# Editing a nanobody against N-carbamoyl-L-amino acid amidohydrolase

The target was a protein from Roseobacteraceae annotated as N-carbamoyl-L-amino acid amidohydrolase; the sequence used may represent one domain. The binder was a 122-residue nanobody. All structures and outcomes came from computational prediction, and real binding may differ.

Target sequence: MADSPYLIDDARLGDVIAAIQAMSIYKFYKLDFAGWSDRISGDPGKCEHWKQVFVEHPEFFRLDSAREKASLVARRQHPKNYNVDARKQIETNEFRSMDDSQKARISRSPLSHGEMASLIQTAVELHSRAMDHAKDRRWWLPVLTAFIGAASGIAGTLLGALLT

Starting nanobody: QVQLVESGGGSAQPGGSLRLSCAVSGSLVGLDYIGWFRQAPGKQRELVARIDVLGGSTNYADSVKGRFTISRDNGWNTVYLQSNSLKPEDSAVYYCNVTIDGDPGQPDEDYWGQGTQVTVSS

Backbone model:
């Protein structure tokens, strides 16, 4: 079965939310997997875990072309107007006055609180939909059990069809 | 647009040194990685060294660690590869590479130079 990545384990929604929170507000909009592992969980050694979370949730996360760093899709849409050293957005006229060294340090601004809250709400809703679909696929079990228990010969045919 | 011009290639004896330079021109906004790749005849292009511009970290191929050093000027207009203790297996065409964050909604961009030949006599 092609199960939702939200149902892989009980912690997956929490992992997605924690990643959205960290990746929304950190000064660098991209880090490698050890960097995000450290920012999200305080343990840089969970690289493979966080890479899997990012790859399985492309609605929120994007790997760079080298497949070594991850970022939020939504944050990548922000303009390049954030000075990572001063940790502030800069005005257009200030940007025009910068030399090349200063311009190399301009990146994408953090998400607003409202933008981050919207992403988190979306993750909760996607998880809720995944739970509802899983329940829908299991509603046949009581019907099948009653059917097998009640009818001679019909239960074997139905069970055989389910297993094929 | 970004343009890259390599220089400093040539011939060296085993154990010798060469310093490669890459002149970088054009817009550097969104500069993500800058570095060096190489390609020997019959082999795929491989990373030699690169700098993560925002984070400041460097990454080296295992085959060159301790022998090669990547550096840059303050304005990111020139990037250098100091290649010491050269070996015949270091013979290749060396390419400067820049990765730039794409505009919003666009993929990242890669820019490559024309390459400079490094030959280490056997």
């Amino acid at each position: 079965m092609a199960d939702s990545p939200y149902l892989i384990d009980d912690a997956r929604l929490g992992d997605v939310i924690a990643a959205i929170q960290a990746m929304s507000i950190y000064k660098f909009y991209k880090l490698d997997f050890a960097g995000w592992s450290d920012r999200i969980s305080g343990d840089p050694g969970k690289c493979e875990h966080w890479k899997q979370v990012f790859v399985e949730h492309p609605e929120f996360f994007r790997l760079d072309s080298a497949r070594e760093k991850a970022s939020l899709v939504a944050r990548r849409q922000h303009p390049k107007n954030y000075n990572v050293d001063a940790r502030k957005q800069i005005e257009t006229n200030e940007f025009r006055s910068m030399d090349d060294s200063q311009k190399a340090r301009i990146s994408r601004s953090p998400l607003s609180h409202g933008e981050m809250a919207s992403l988190i709400q979306t993750a909760v809703e996607l998880h809720s939909r995944a739970m509802d679909h899983a329940k829908d696929r299991r509603w046949w079990l009581p019907v099948l059990t009653a059917f097998i228990g009640a009818a001679s010969g019909i239960a074997g045919t139905l069970l055989g069809a389910l297993l094929t | 647009q970004v343009q890259l011009v390599e220089s400093g290639g040539g011939s060296a004896q085993p154990g010798g040194s060469l310093r490669l330079s890459c002149a970088v021109s054009g817009s550097l906004v969104g500069l993500d990685y800058i570095g060096w790749f190489r390609q020997a005849p019959g082999k795929q292009r491989e990373l030699v060294a690169r700098i993560d511009v925002l984070g400041g970290s460097t990454n080296y191929a295992d085959s060159v660690k301790g022998r090669f050093t990547i550096s840059r000027d303050n304005g990111w207009n020139t990037v250098y590869l100091q290649s010491n203790s050269l070996k015949p297996e270091d013979s290749a065409v060396y390419y400067c590479n820049v990765t730039i964050d794409g505009d919003p909604g666009q993929p990242d961009e890669d820019y490559w130079g024309q390459g400079t030949q490094v030959t280490v006599s056997s």

The site spanned helices and loops of the target. It was rich in basic residues, including Lys30, Lys69, Arg76, Lys80, Arg105 and Arg108, and also held acidic Asp64, Glu68 and Asp100 and aromatic Phe28, Tyr29 and Phe95. Numbering is sequential along each chain and follows no antibody scheme.

Each design was made by editing the incumbent, the best design up to that point, and was compared with it. Edited positions always belong to the nanobody.

## 1. Positions 54 and 101

With alanine in place of Leu54 and glutamate in place of Asp101, the modelled complex seemed far more loosely bound. Leu54, in CDR2, had rested against target Phe28 and Arg105. Asp101, in CDR3, had hydrogen-bonded to target Tyr29 and formed salt bridges with Lys30 and Arg108. No reliable pose emerged, perhaps because alanine removed nonpolar surface or glutamate carried its charge too far. The starting design remained the incumbent.

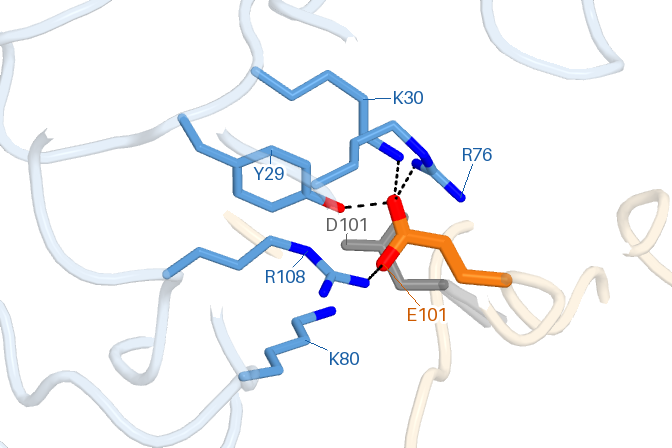
Glutamate in place of Asp101 near target Tyr29, Lys30 and Arg108, with the old side chain gray, the new one orange and target residues blue. In every panel, a dashed line is a polar contact in that particular model; the description keeps to bonds found in a majority of the models.

## 2. Positions 102 and 107

A design with proline in place of Gly102 and aspartate in place of Pro107, both in CDR3, was predicted to bind worse than the incumbent and was dropped. The Gly102 backbone had hydrogen-bonded to target Arg108, whereas Pro107 had no consistent partner. The model could not place the variant with confidence; moving a rigid proline within the loop may have changed its shape.

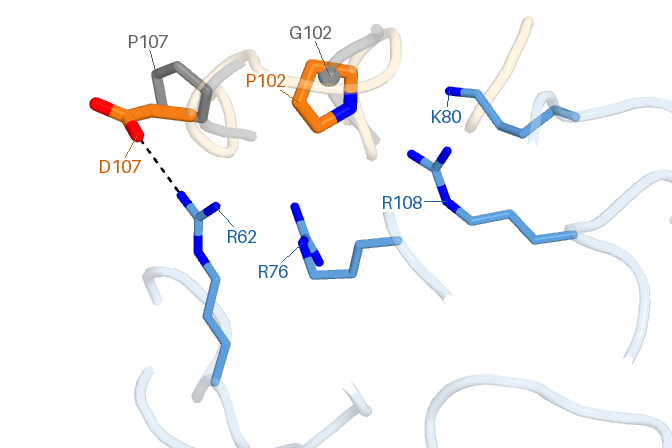
Proline in place of Gly102 and aspartate in place of Pro107, with target Arg62, Arg76, Lys80 and Arg108.

## 3. Positions 54 and 99

After glycine was put in place of Leu54 and isoleucine in place of Thr99, predicted affinity was reduced, and the design was set aside. Thr99, in CDR3, had made no lasting contact. The new pose was uncertain, but glycine, like alanine, lacked the side chain that had covered target Phe28 and Arg105.

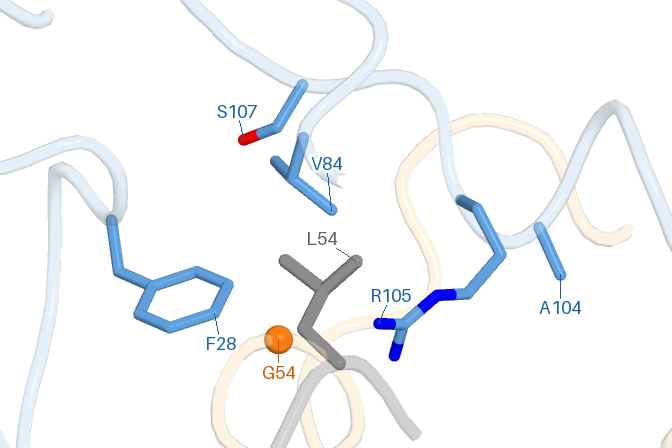
Glycine in place of Leu54, with target Phe28, Val84 and Arg105.

## 4. Positions 52 and 105

Glutamate in place of Asp52, together with glutamate in place of Gly105, was expected to impair binding severely. Asp52, in CDR2, had formed a salt bridge with target Lys69, while Gly105, in CDR3, only grazed target Arg76. Extra negative charge might have seemed suited to this basic site, yet no dependable pose resulted, suggesting that reach or loop shape also mattered. The incumbent stood.

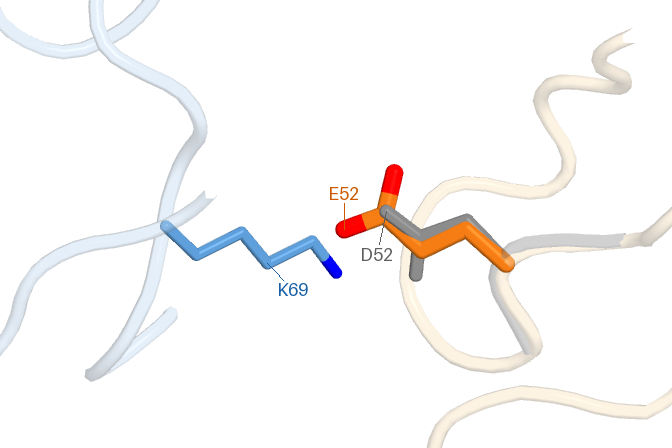
Glutamate in place of Asp52, overlaid on the earlier pose beside target Lys69.

## 5. Positions 30 and 50

With aspartate in place of Gly30 and tryptophan in place of Arg50, predicted binding weakened sharply, and neither edit was kept. Gly30, in CDR1, had brushed target Lys80, and Arg50, in CDR2, had paired with target Glu68. The variant's placement was unresolved, but neutral, bulky tryptophan could not have reproduced that salt bridge.

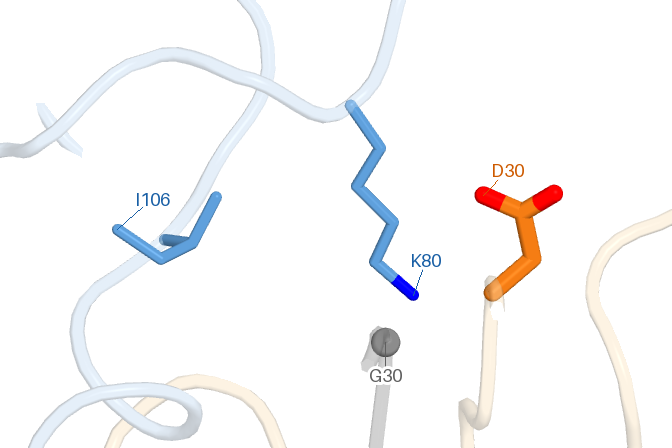
Aspartate in place of Gly30, with target Lys80 and Ile106.

## 6. Positions 50 and 53

Tyrosine in place of both Arg50 and Val53 was a large setback in the prediction and was discarded. Val53, in CDR2, had hydrogen-bonded to target Arg105 through its backbone. No convincing pose was found. As in design 5, an aromatic ring had replaced the charge facing target Glu68, a plausible shared cause.

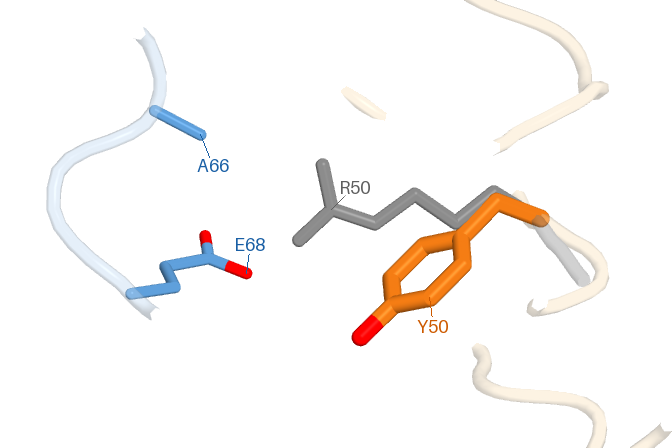
Tyrosine in place of Arg50, overlaid on the earlier pose near target Ala66 and Glu68.

## 7. Positions 29 and 30

With threonine in place of Val29 and valine in place of Gly30, the computed complex seemed much less tightly bound, so the incumbent was retained. Val29, in CDR1, had nestled against target Phe95 and Lys103. The new arrangement was undetermined. Threonine may have been too polar for that patch, or the loop may have needed the flexibility of glycine.

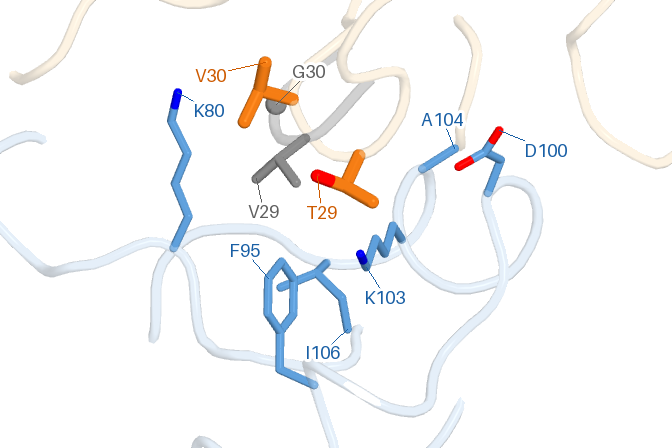
Threonine in place of Val29 and valine in place of Gly30, overlaid on the earlier pose near target Lys80, Phe95 and Lys103.

## 8. Positions 31 and 33

A design with isoleucine in place of Leu31 and leucine in place of Tyr33, both in CDR1, was predicted to bind better and became the incumbent. Ile31 reached target Ala104, where leucine had made no stable contact. Leu33 lay against target Lys69 as tyrosine had, suggesting that the ring was dispensable.

Elsewhere, nanobody Leu54 gained contact with target Val84, while nanobody Leu28 loosened from target Asp100. Nanobody Asp101 lost its hydrogen bond to target Tyr29 and its salt bridge to Arg108. Better nonpolar fit may have outweighed these losses, though neither edit could be credited alone.

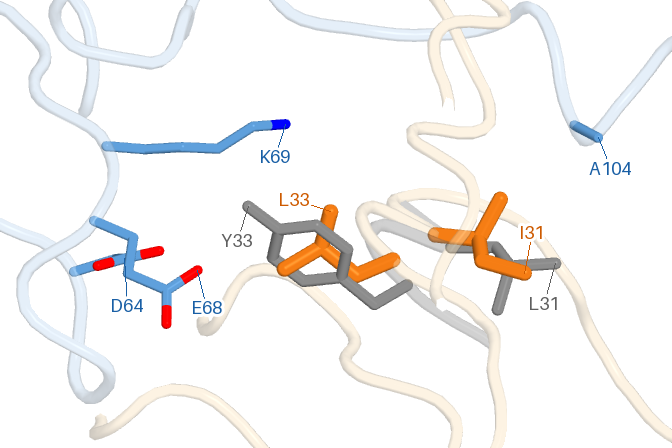
Isoleucine in place of Leu31 and leucine in place of Tyr33, with target Lys69 and Ala104.

## 9. Positions 33 and 107

After isoleucine was put in place of Leu33 and leucine in place of Pro107, modelled affinity fell steeply, and the design was abandoned. Leu33 had leaned on target Lys69, and Pro107 had only skimmed target Arg76. With no trustworthy pose, the contacts did not explain so large a change from such mild edits.

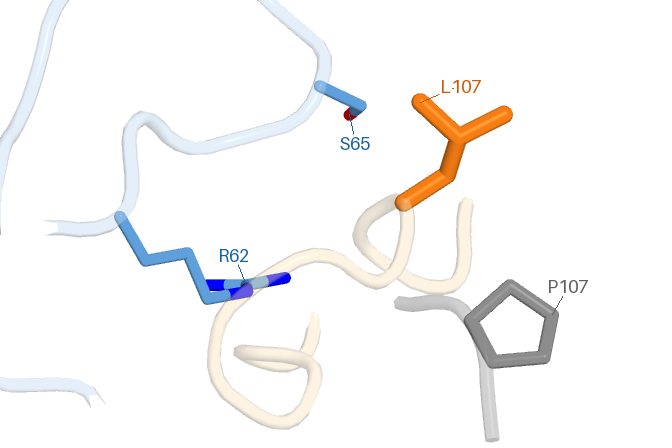
Leucine in place of Pro107, overlaid on the earlier pose near target Arg62 and Ser65.

## 10. Positions 32 and 59

Isoleucine in place of Asp32, with leucine in place of Asn59, was expected to harm binding greatly and was not adopted. Asp32, in CDR1, had bridged target Lys30 and Lys69 despite the like charge of target Asp64 nearby. Asn59, in CDR2, was marginal to target Glu68. The pose became unreliable, plausibly because the lysines lost their acidic partner.

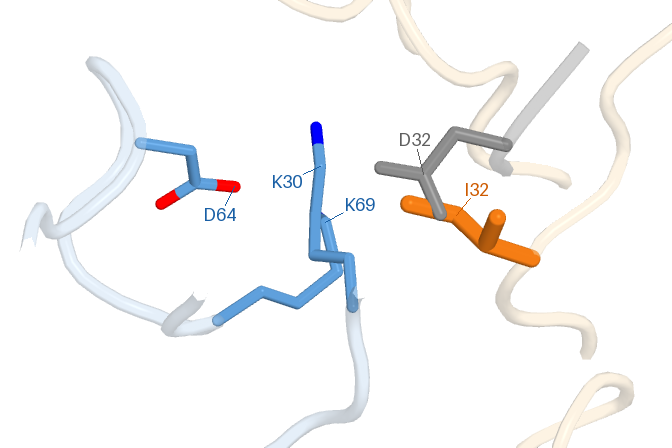
Isoleucine in place of Asp32, with target Lys30, Asp64 and Lys69.

## 11. Positions 54 and 102

With aspartate in place of Leu54 and proline in place of Gly102, predicted binding weakened drastically, leaving the incumbent unchanged. Leu54 had covered target Phe28, Val84 and Arg105, and the Gly102 backbone had bonded to target Arg76 and Arg108. No clear pose remained. Aspartate probably suited the largely nonpolar patch poorly, and proline may have distorted CDR3.

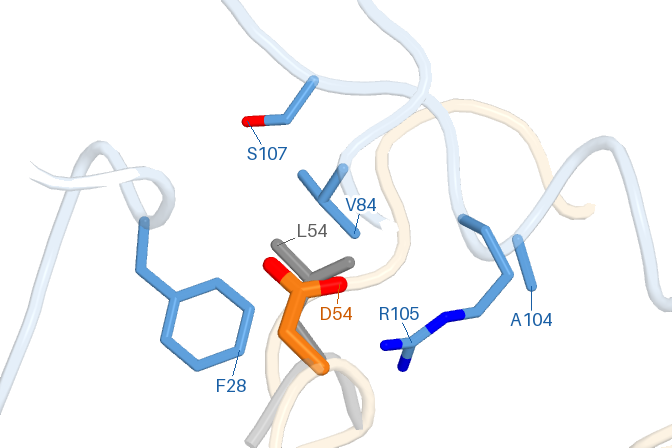
Aspartate in place of Leu54, overlaid on the earlier pose near target Phe28, Val84 and Arg105.

## 12. Positions 102 and 110

Threonine in place of Gly102 and glutamate in place of Asp110 amounted to a major predicted setback and were rejected. Asp110, in CDR3, had no regular target partner. Although the pose was indeterminate, threonine, like proline, may have disfavored the backbone shape that met target Arg76 and Arg108.

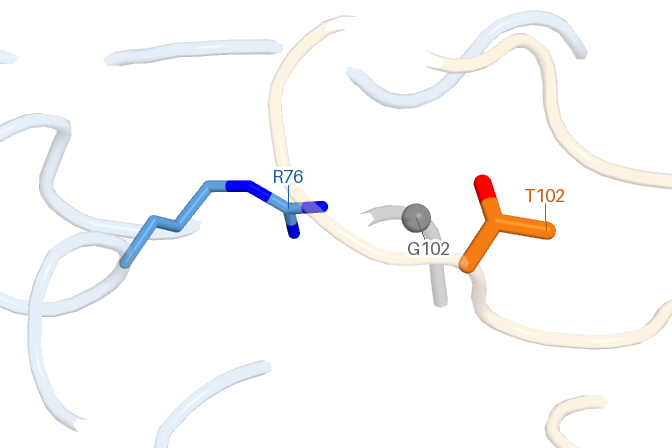
Threonine in place of Gly102, beside target Arg76.

## 13. Positions 31 and 32

With tryptophan in place of Ile31 and lysine in place of Asp32, the modelled complex seemed far looser, and the incumbent stayed. No firm placement was obtained. Lysine would probably have repelled target Lys30 and Lys69, which aspartate had attracted, and tryptophan may have crowded the isoleucine's spot beside target Ala104.

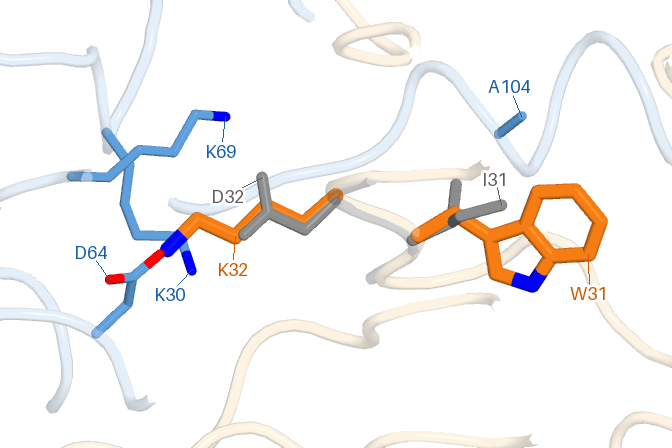
Tryptophan in place of Ile31 and lysine in place of Asp32, overlaid on the earlier pose near target Lys30, Lys69 and Ala104.

## 14. Positions 28 and 55

A design with lysine in place of Leu28 and tyrosine in place of Gly55 was predicted to bind better and took over as incumbent. In CDR1, leucine had only brushed target Asp100, Lys103 and Ala104; lysine lay along them and formed a salt bridge with Asp100. In CDR2, glycine had scarcely reached target Phe28, whereas tyrosine settled against it and target Leu31.

Nanobody Ile31 lost its contact with target Ala104. The gain probably came from matching charge at one position, covering nonpolar surface at the other, or both.

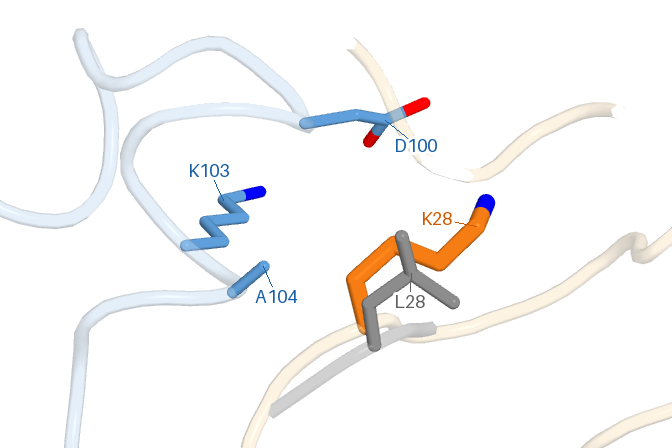
Lysine in place of Leu28, with target Asp100, Lys103 and Ala104.

## 15. Positions 32 and 105

After glutamate was put in place of Asp32 and leucine in place of Gly105, computed affinity was greatly reduced, and the design was dropped. The pose was again uncertain. Glutamate kept the charge but may have been too long to fit between target Lys30 and Lys69. Alternatively, CDR3 may have needed its glycine near target Arg76.

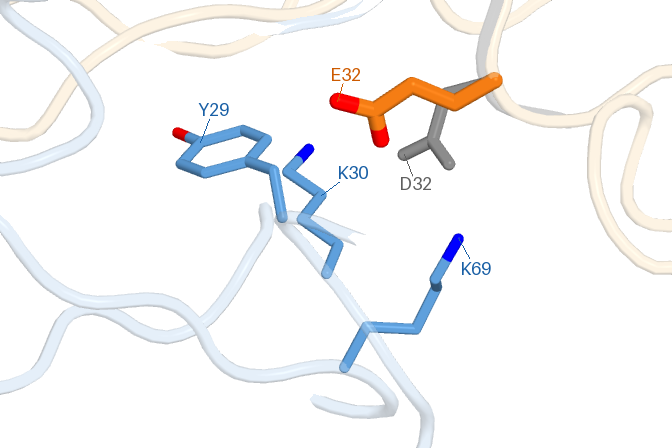
Glutamate in place of Asp32, overlaid on the earlier pose near target Tyr29, Lys30 and Lys69.

## 16. Positions 29 and 55

Phenylalanine in place of Val29, with glycine in place of Tyr55, was expected to make little difference to binding, and the incumbent was kept. Phe29 preserved valine's contacts with target Phe95, Lys103 and Ile106 and added target Lys80. Gly55 gave up tyrosine's packing on target Phe28 and Leu31.

Nanobody Lys28 exchanged its salt bridge with target Asp100 for a backbone hydrogen bond. In the framework, the Gly75 backbone bonded to target Ser101, while Trp76 left target Ala104. These gains and losses may have cancelled.

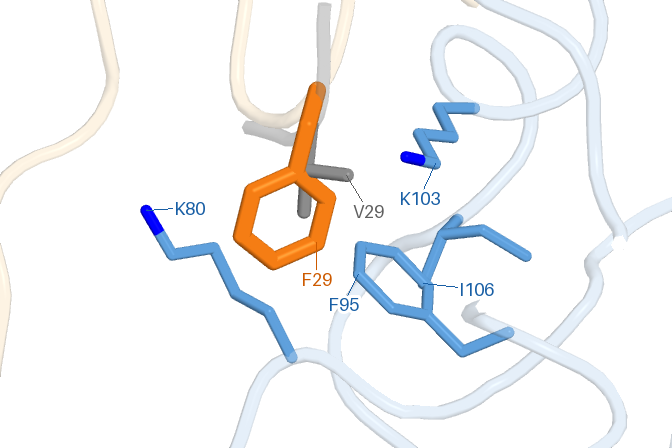
Phenylalanine in place of Val29, with target Lys80, Phe95, Lys103 and Ile106.

## 17. Positions 100 and 105

With phenylalanine in place of Ile100 and glutamine in place of Gly105, predicted binding weakened severely, and neither edit was carried forward. These CDR3 residues had only grazed target Lys80 and Arg76, respectively, so lost contacts did not explain the absence of a credible pose. Every replacement of Gly105 had fared badly, hinting at a role in loop shape.

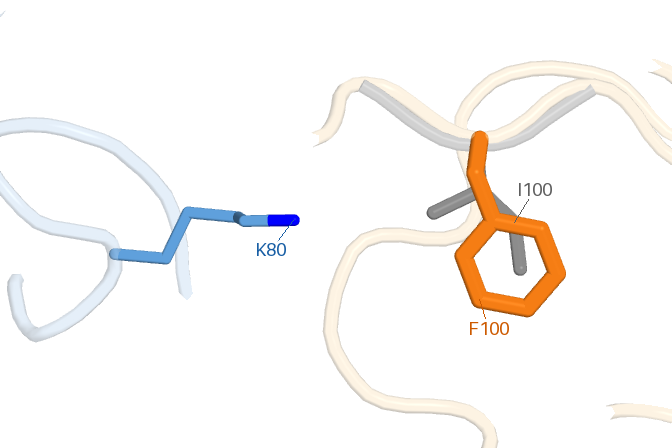
Phenylalanine in place of Ile100, overlaid on the earlier pose beside target Lys80.

## 18. Positions 52 and 107

Glycine in place of Asp52 and tryptophan in place of Pro107 were a large predicted setback, and the incumbent stood. The variant could not be placed reliably. Glycine removed the acid facing target Lys69, and losing proline, which lay only loosely against target Arg76, may have unsettled CDR3.

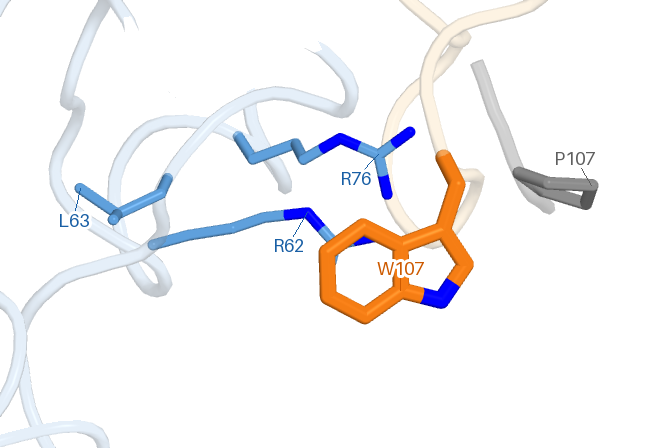
Tryptophan in place of Pro107, overlaid on the earlier pose near target Arg62, Leu63 and Arg76.

## The final design and the target's preferences

Design 14 was the best overall, differing from the start by Lys28, Ile31, Leu33 and Tyr55. It was predicted to bind far better than the starting nanobody, with moderate confidence in the interface.

Final nanobody: QVQLVESGGGSAQPGGSLRLSCAVSGSKVGIDLIGWFRQAPGKQRELVARIDVLYGSTNYADSVKGRFTISRDNGWNTVYLQSNSLKPEDSAVYYCNVTIDGDPGQPDEDYWGQGTQVTVSS

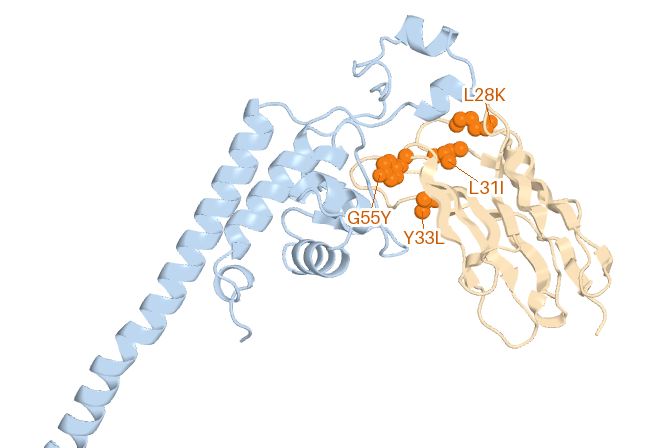
The final complex, with the target pale blue, the nanobody pale orange and side chains that differ from the start as orange spheres.

Because edits came in pairs, preferences at single positions remained inferences. The predictions favored short acidic side chains facing the target's basic residues: Asp32 at target Lys30 and Lys69, Asp52 at Lys69, and Asp101, Asp103 and Asp108 at Lys30, Lys80 and Arg76, respectively. Nanobody Arg50 and Lys28 supplied the opposite charge for target Glu68 and Asp100.

Around these pairs, the predictions favored nonpolar packing: valine or possibly phenylalanine at position 29 against target Phe95, Leu33 against target Lys69, Leu54 against target Phe28 and Val84, and framework Trp76 against target Ala104. Nanobody Tyr55 extended this coverage to target Leu31 but was not shown to be essential.

The predictions disfavored designs that lengthened Asp32, Asp52 or Asp101, removed the charge at position 32, 50 or 52, or put a small or charged residue at position 54. They also argued against replacing Gly30, Gly102, Gly105 or Pro107, which may have held the loops in the shape this site required.